Target, a PRC-barrel domain-containing protein from Actinomycetes: MFEADDIRDWQGEDVVDVNGSKIGPFEQTYFDNTTEQPVFATVRIGLPGKRRYVFVPLDGARVSPKYVRVQWEKDVVKEAPYLEPEGELTGDQEPEIFEHFGYEYHRGATGERRLGRR

Starting antibody Fv: VH: QVQLVQSGAEVRKPGASTKVSCKASGYTIKFGPIHWVRQAPGQGLEWMGIINLYNGNTTYAQKLQGRVTMTRDTSTSTVYMELSSLRSEDTAVYYCARELKIIFTDEYWLAYWGQGTLVTVSS VL: QSVLTQPSSVSGTPGQRVTISCSGSSSNIGAHGANWYQQLPGTAPKLLIYGNNIRASGVPDRFSGSKSGTSASLAISGLQSEDEADYYCAAKDSRSPRFVFGGGTKLTVL

In silico complex, binder last:
């Protein structure tokens, strides 16, 4: 388990899968709007000009000096919902992100979205 | 809404095999764990096994090891359970069920259930 | 032979509160909590309670759940005739990817 401050300076650090295989560099942290805790990161994949930022859960992630290890296999992460380099996360994508990884998804009481950036 | 729709009822003779399908629709759920649970007439729920749609990994109930095979087709969001060397005590309703979890917790449950498939083994 | 232990039957009259117990271990209810399913005759199990005490969508608030250590309880207040069904507790195992079930409790509404 880690705190938001632990990941603030991770821009460009490697994210590796549960087995230690490299997925790609860390891009952005997404927070749960209700708990204000980091719950997903985006990871850059693909070649220049064809980049995608795939979502990966931080549930069970472990931080080391050189990388962040997540608890998912690279192939699962690479099939996850993604953003284009200048794309914005939409509320409609949120259920798909959670359910791709087998997590329950609920919106807030008045329909507000669950994920946000800082 | 996620729905799990199973194949129709079957009648089989002892020694035969049966293969039950479970197709998911709604959000894309081609990844994630699907459990199979059966219920003989007048009996309780019996866990048979799990297939992890992420990688196809399976774990089976020890009692059924060697007779049960679970497979997946991620392109159609469908899982299959095949039970071989059928016996009369395999007569049951067979359910598929999708496991969900609350992120950052150790809380798991079977959130979505198929309608069930009756498999009758009789001579 | 069920891993979780439930009473085989329970009864009550309309308006009463009834409880159904479920006894497990540190490797199931103790680790991952309990969930509860209702099964009406001829139908698939339906989720009632997950996370020990969270009601599934559409479940009346007269259904409630609780956990103490390695045991769980389902309570039904204001008992109604349509509550007559079989009730199962379940939990994820901590040592394997399996779910374990109670033997089921038949609730009769007199």
């Amino acid at each position: 388990m880690f705190e938001a401050d632990d990941i603030r300076d991770w821009q460009g650090e490697d994210v590796v899968d549960v087995n230690g295989s490299k997925i790609g560099p860390f891009e952005q942290t997404y927070f749960d709007n209700t708990t204000e805790q980091p719950v997903f990161a985006t990871v850059r994949i693909g070649l220049p000009g064809k980049r995608r930022y795939v979502f990966v859960p931080l549930d069970g992630a472990r931080v080391s000096p050189k990388y962040v290890r997540v608890q998912w296999e690279k192939d699962v992460v690479k099939e996850a919902p993604y953003l284009e380099p200048e794309g914005e996360l939409t509320g409609d994508q949120e259920p798909e992100i959670f359910e791709h990884f087998g997590y329950e998804y609920h919106r807030g009481a008045t329909g507000e979205r669950r994920l946000g950036r800082r | 809404q996620v729905q799990l729709v199973q194949s129709g009822a079957e009648v089989r003779k002892p020694g035969a095999s049966t293969k039950v399908s479970c197709k998911a629709s709604g959000y894309t759920i081609k990844f994630g764990p699907i459990h199979w649970v059966r219920q003989a007439p007048g009996q309780g729920l019996e866990w048979m096994g799990i297939i992890n749609l992420y990688n196809g990994n399976t774990t089976y109930a020890q009692k059924l090891q060697g007779r049960v095979t679970m497979t997946r087709d991620t392109s159609t969001s469908t899982v299959y359970m095949e039970l071989s060397s059928l016996r009369s005590e395999d007569t049951a309703v067979y359910y598929c069920a999708r496991e969900l979890k609350i992120i950052f917790t150790d809380e798991y449950w079977l959130a979505y259930w198929g309608q069930g498939t009756l498999v009758t083994v009789s001579s | 032979q069920s891993v979780l232990t439930q009473p085989s039957s329970v009864s009550g009259t309309p308006g009463q509160r009834v409880t159904i117990s479920c006894s497990g271990s540190s490797s199931n209810i103790g680790a991952h909590g309990a969930n509860w399913y209702q099964q009406l005759p001829g139908t698939a199990p339906k989720l009632l309670i997950y996370g020990n005490n969270i009601r599934a969508s559409g479940v009346p608030d007269r259904f409630s759940g609780s956990k103490s250590g390695t045991s769980a309880s389902l309570a039904i207040s204001g008992l109604q005739s349509e509550d007559e069904a079989d009730y199962y507790c379940a939990a994820k195992d901590s040592r394997s990817p399996r779910f374990v079930f109670g033997g089921g409790t038949k609730l009769t509404v007199l």

The site spans the target helices carrying V76, E79, E99 and H100, strand residues V39 and F40, and loops at D59 and G102 to E104. Heavy-chain CDR-H1 and CDR-H2 initially face the helices, while CDR-H3 reaches the strand and loops. Numbering is sequential within each chain, not by an antibody scheme. All structures and binding effects here, however believable, are computed rather than measured. Each mutant is compared with the template, the best design up to that point.

## Mutant 1

The edits are heavy-chain I102->L + F104->M. The isoleucine only grazes target Y103 and E104, while the phenylalanine rests against target P38, V39, L58 and D59. The modelled interaction is essentially unchanged, and the template stays. Leucine remains peripheral. Methionine loses target P38 but keeps a hydrogen bond from its backbone to D59, suggesting that the aromatic ring is dispensable.

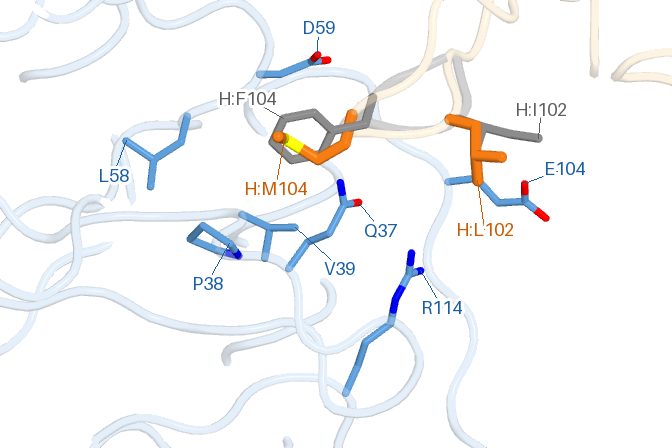
Heavy-chain I102->L + F104->M, with old side chains gray, new ones orange, and target residues including P38, V39, D59 and E104 blue. These views use one predicted model apiece and draw its polar contacts as dashes; only those that persist from model to model count as bonds in the text.

## Mutant 2

Heavy-chain R98->T + I102->N replaces an arginine hydrogen-bonded to the backbone of target E99, along with the isoleucine beside target Y103 and E104. The predicted loss is large, and both edits are dropped. No reliable bound arrangement emerges, so new contacts cannot be assigned. Losing the arginine's bond or making position 102 polar could each contribute.

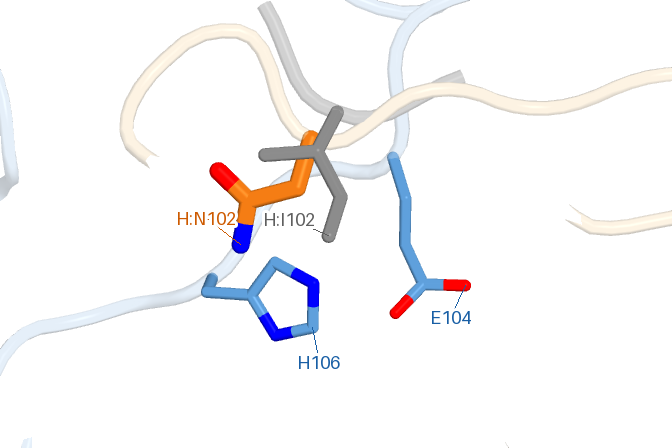
Heavy-chain I102->N with target E104 and H106.

## Mutant 3

Heavy-chain I102->Y changes only the isoleucine that skims target Y103 and E104. The modelled interface deteriorates sharply, so the template stands. Tyrosine hydrogen-bonds to target R114, but the antibody shifts, separating heavy-chain I103 from target F40 and heavy-chain Y54 from target V76. Since leucine is tolerated, the larger ring probably disturbs how the loop sits.

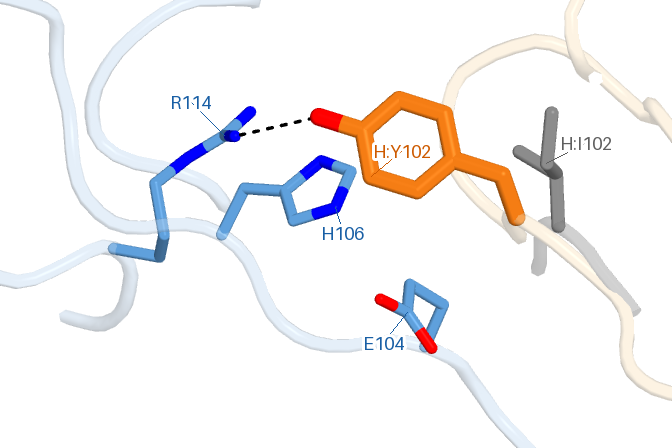
Heavy-chain I102->Y with target E104, H106 and R114.

## Mutant 4

In heavy-chain T28->A + L100->E, the threonine has no steady partner and the leucine lies against target G102. There is no clear predicted gain or loss, and neither edit is kept. Alanine meets target E99 and H100, whereas glutamate hardly reaches G102. The effects may offset each other.

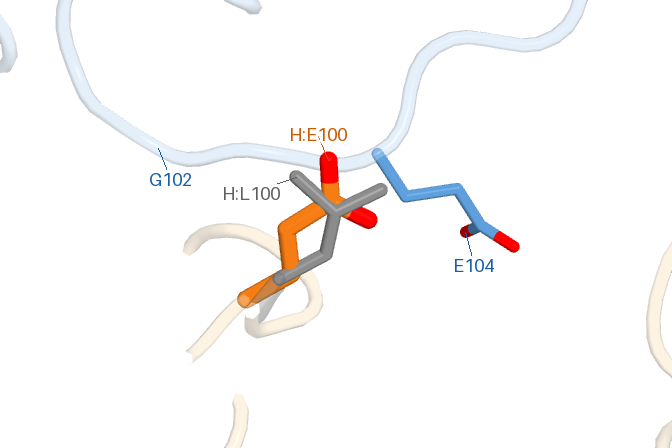
Heavy-chain L100->E with target G102 and E104.

## Mutant 5

Heavy-chain F31->A + K101->S changes a ring touching target E79 and H100 and a lysine salt-bridged to target D59. The lysine also contacts target Y103 and pairs its backbone with G102 and E104. The modelled interaction gets much weaker, and the pair is discarded. The antibody can no longer be placed with confidence. Shortening both side chains plausibly removes anchors, though their shares cannot be separated.

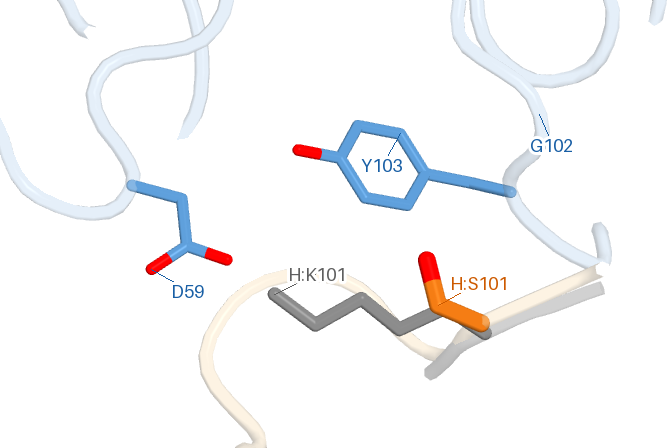
Heavy-chain K101->S with target D59, G102 and Y103.

## Mutant 6

Heavy-chain N52->D + F104->N alters an asparagine without lasting target contact and the ring lying on target P38, V39, L58 and D59. The modelled interface improves, and this mutant becomes the template. Heavy-chain N104 hydrogen-bonds to the backbone of target P38 and retains its own backbone bond to D59, while heavy-chain I103 gains target V39. An available backbone group may suit a small amide, but heavy-chain D52, although it makes no steady contact, could also contribute.

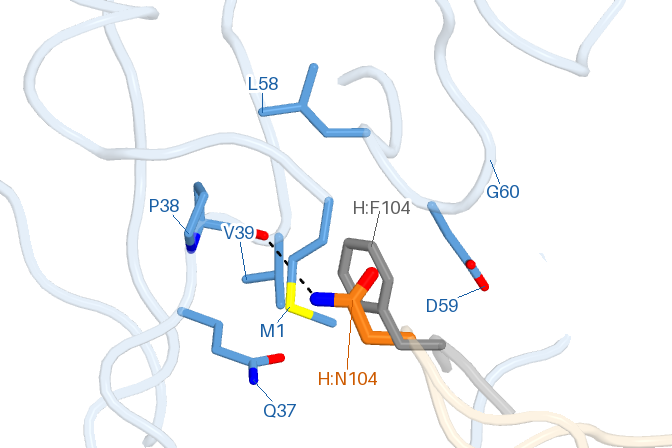
Heavy-chain F104->N with target P38, V39, L58 and D59.

## Mutant 7

Light-chain A56->S changes a CDR-L2 residue with no persistent target contact. The modelled interaction holds level, and alanine stays. Serine finds no partner either, which probably explains the indifference.

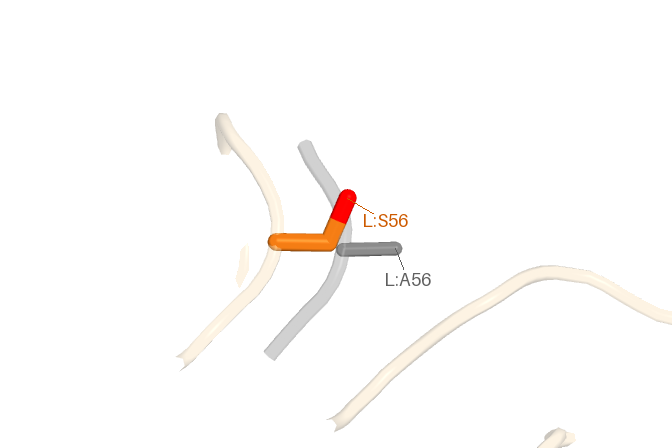
Light-chain A56->S, with no target residue near enough to draw.

## Mutant 8

Heavy-chain E107->Y replaces a CDR-H3 glutamate that has no steady hold on the target. The result is a predicted gain, and the edit joins the template. Tyrosine also lacks a steady partner, although heavy-chain I102 now settles against target E104. Direct contacts do not explain the gain; removing negative charge near an acidic surface, or altering the loop's shape, might.

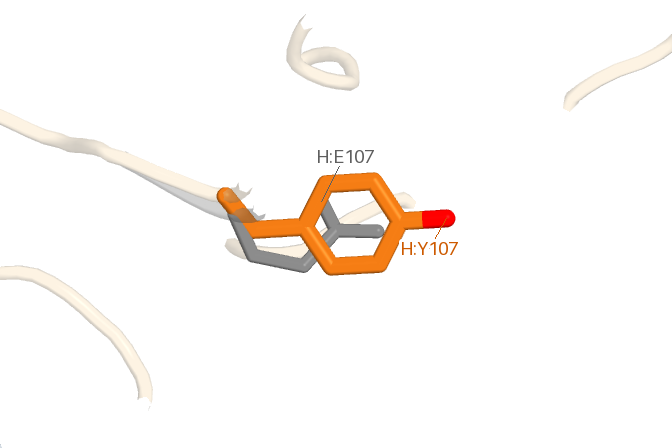
Heavy-chain E107->Y, with no target residue within drawing range.

## Mutant 9

Heavy-chain Y27->A removes a CDR-H1 ring that leans on target E99. The modelled interface fares about the same, and the template is retained. Alanine makes no stable contact, so the ring's contribution appears small.

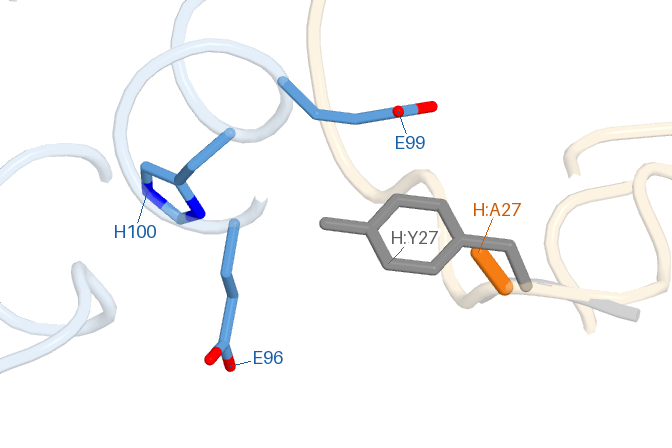
Heavy-chain Y27->A with target E96, E99 and H100.

## Mutant 10

Heavy-chain Y54->H exchanges a CDR-H2 tyrosine that, in this template, touches target D75 and V76 and hydrogen-bonds to D75. The modelled interaction gets neither stronger nor weaker, so tyrosine remains. Histidine covers the same residues without the hydrogen bond, suggesting that this bond adds little.

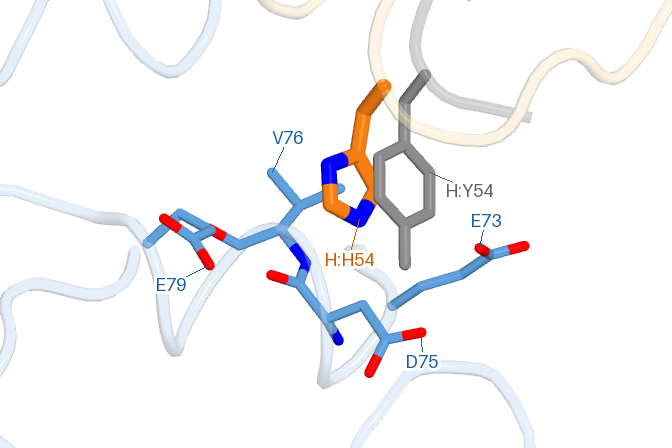
Heavy-chain Y54->H with target E73, D75, V76 and E79.

## Mutant 11

This mutant combines heavy-chain I103->L + light-chain Y50->L. The isoleucine sits among target V39, F40, D59 and Y103, and the framework tyrosine hydrogen-bonds to target H106. A large predicted loss follows, and neither edit is carried forward. Heavy-chain L103 trades target F40 for F98, light-chain L50 merely brushes target E104, and heavy-chain N104 loses its bond to target P38. Altered branching in a hydrophobic patch, the missing tyrosine, or both may be responsible.

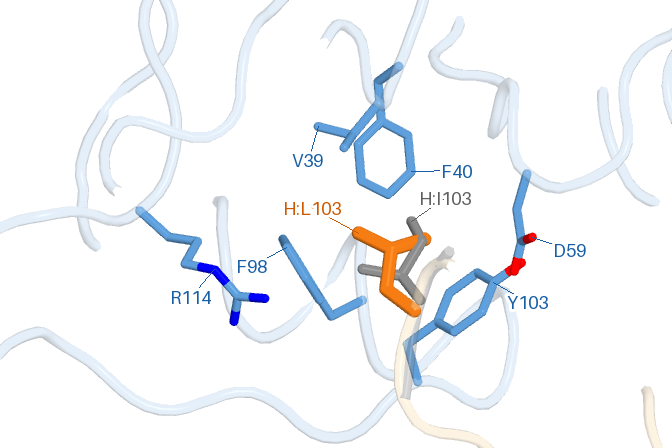
Heavy-chain I103->L with target V39, F40, D59, F98 and Y103.

## Mutant 12

Heavy-chain Y54->F removes the hydroxyl from the tyrosine that bonds to target D75 and touches V76. The modelled interface is about as good as before, and the template stays. Phenylalanine lies against target E73, D75 and V76. Together with the histidine result, this suggests that various rings serve here.

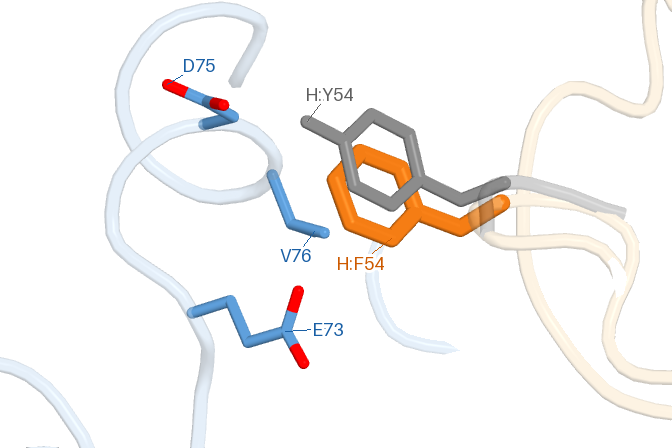
Heavy-chain Y54->F with target E73, D75 and V76.

## Mutant 13

In heavy-chain F31->Y + W109->L, the phenylalanine contacts target V76, E79 and H100, and the tryptophan contacts target E104. The modelled interaction gets stronger, and both edits enter the template. Tyrosine keeps target V76 and H100 while hydrogen-bonding to E79. The new leucine scarcely reaches target E104, but heavy-chain L100 now meets target Y103 and E104. Both the hydroxyl-carboxylate pairing and this repacking could help; neither edit is tested alone.

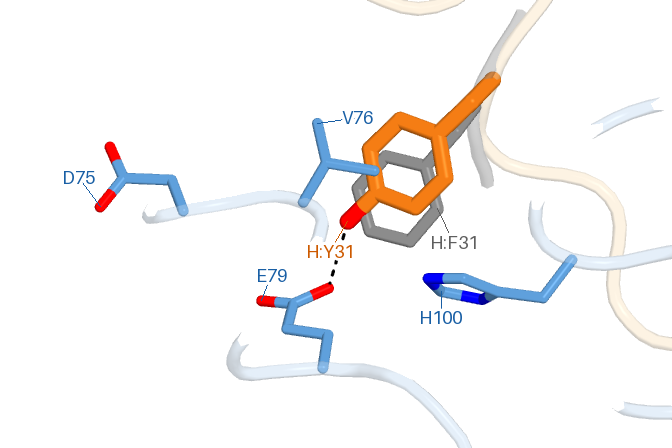
Heavy-chain F31->Y with target D75, V76, E79 and H100.

## Mutant 14

Heavy-chain N104->K + Y112->F replaces the asparagine bonded to target P38 and D59 and a tyrosine in marginal contact with target E99. The modelled interface deteriorates greatly, and the edits are dropped. The antibody repositions, leaving the lysine near the like charge of target R52 and the phenylalanine grazing target Q71 and W72. Position 104 accepts several uncharged residues, so a long cation may fit poorly, though this pair does not isolate it.

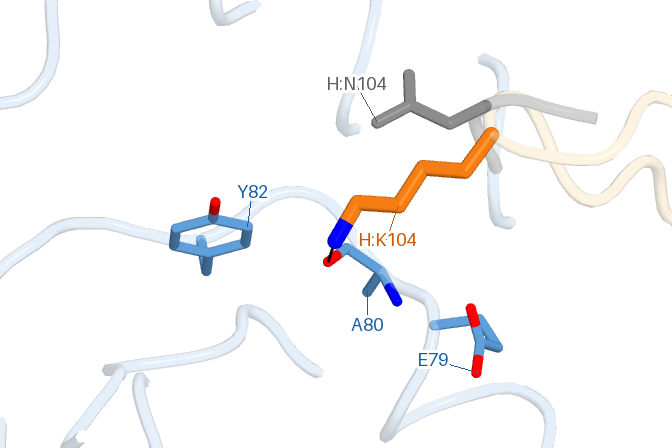
Heavy-chain N104->K, with the old binder superimposed on the new pose, beside target E79, A80 and Y82.

## Mutant 15

Heavy-chain I29->M + K101->L changes an isoleucine touching target E99 and the lysine salt-bridged to target D59. The modelled interaction gets weaker, leaving the template in place. Methionine has no steady contact. Leucine preserves the backbone pairing with target G102 and E104 and the contact with Y103, but cannot form the salt bridge. The charge probably matters, as the serine mutant also suggests, although each carries another edit.

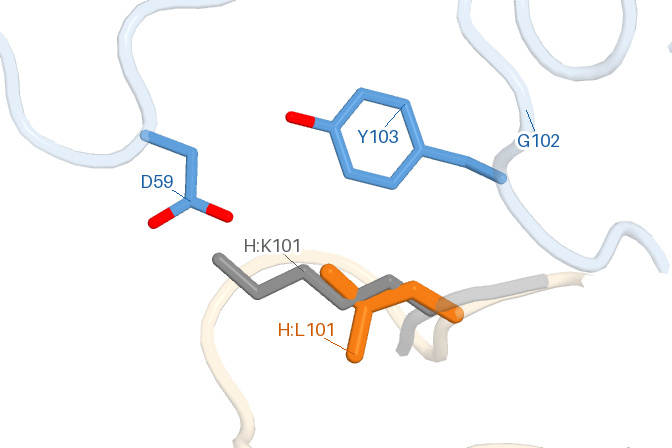
Heavy-chain K101->L with target D59, G102 and Y103.

## Resulting design

The best design is mutant 13, carrying heavy-chain F31->Y + N52->D + F104->N + E107->Y + W109->L. Its interface is confidently modelled, and the predicted gain over the start is large.

Final sequence: VH: QVQLVQSGAEVRKPGASTKVSCKASGYTIKYGPIHWVRQAPGQGLEWMGIIDLYNGNTTYAQKLQGRVTMTRDTSTSTVYMELSSLRSEDTAVYYCARELKIINTDYYLLAYWGQGTLVTVSS VL: QSVLTQPSSVSGTPGQRVTISCSGSSSNIGAHGANWYQQLPGTAPKLLIYGNNIRASGVPDRFSGSKSGTSASLAISGLQSEDEADYYCAAKDSRSPRFVFGGGTKLTVL

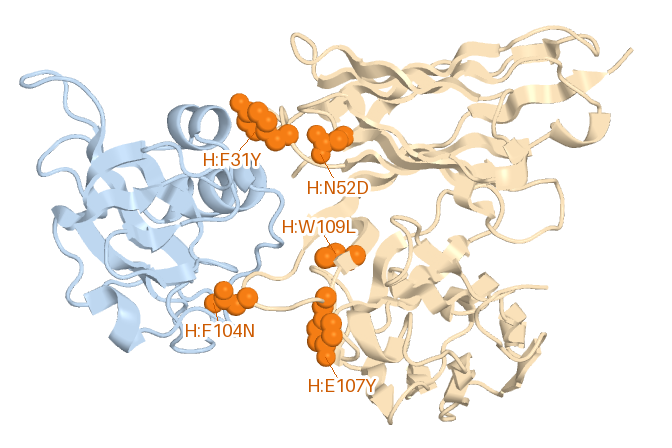
The final complex, with the target pale blue, the binder pale orange, and side chains that differ from the start as orange spheres.

The predictions favor an interface centred on CDR-H3. Heavy-chain K101 supplies a positive charge for target D59 and pairs its backbone with G102 and E104. Heavy-chain I103 fits a branched hydrophobic side chain against target V39, F40 and Y103, and heavy-chain N104 offers a small amide to the backbone of target P38.

Along the acidic helices, the favored design presents cations and rings: heavy-chain K30 and Y31 engage target E79, heavy-chain R98 salt-bridges target E99, and an aromatic residue at heavy-chain 54 covers target V76. Light-chain Y50 hydrogen-bonds to target E104 and H106. Tyrosine is preferred to glutamate at heavy-chain 107, even without direct contact.

The predictions argue against a bulky ring at heavy-chain 102. With less certainty, because the edits come in pairs, they also discourage removing the charge at heavy-chain 98 or 101, losing the ring at heavy-chain 31 or light-chain 50, changing the branching at heavy-chain 103, and placing lysine at heavy-chain 104.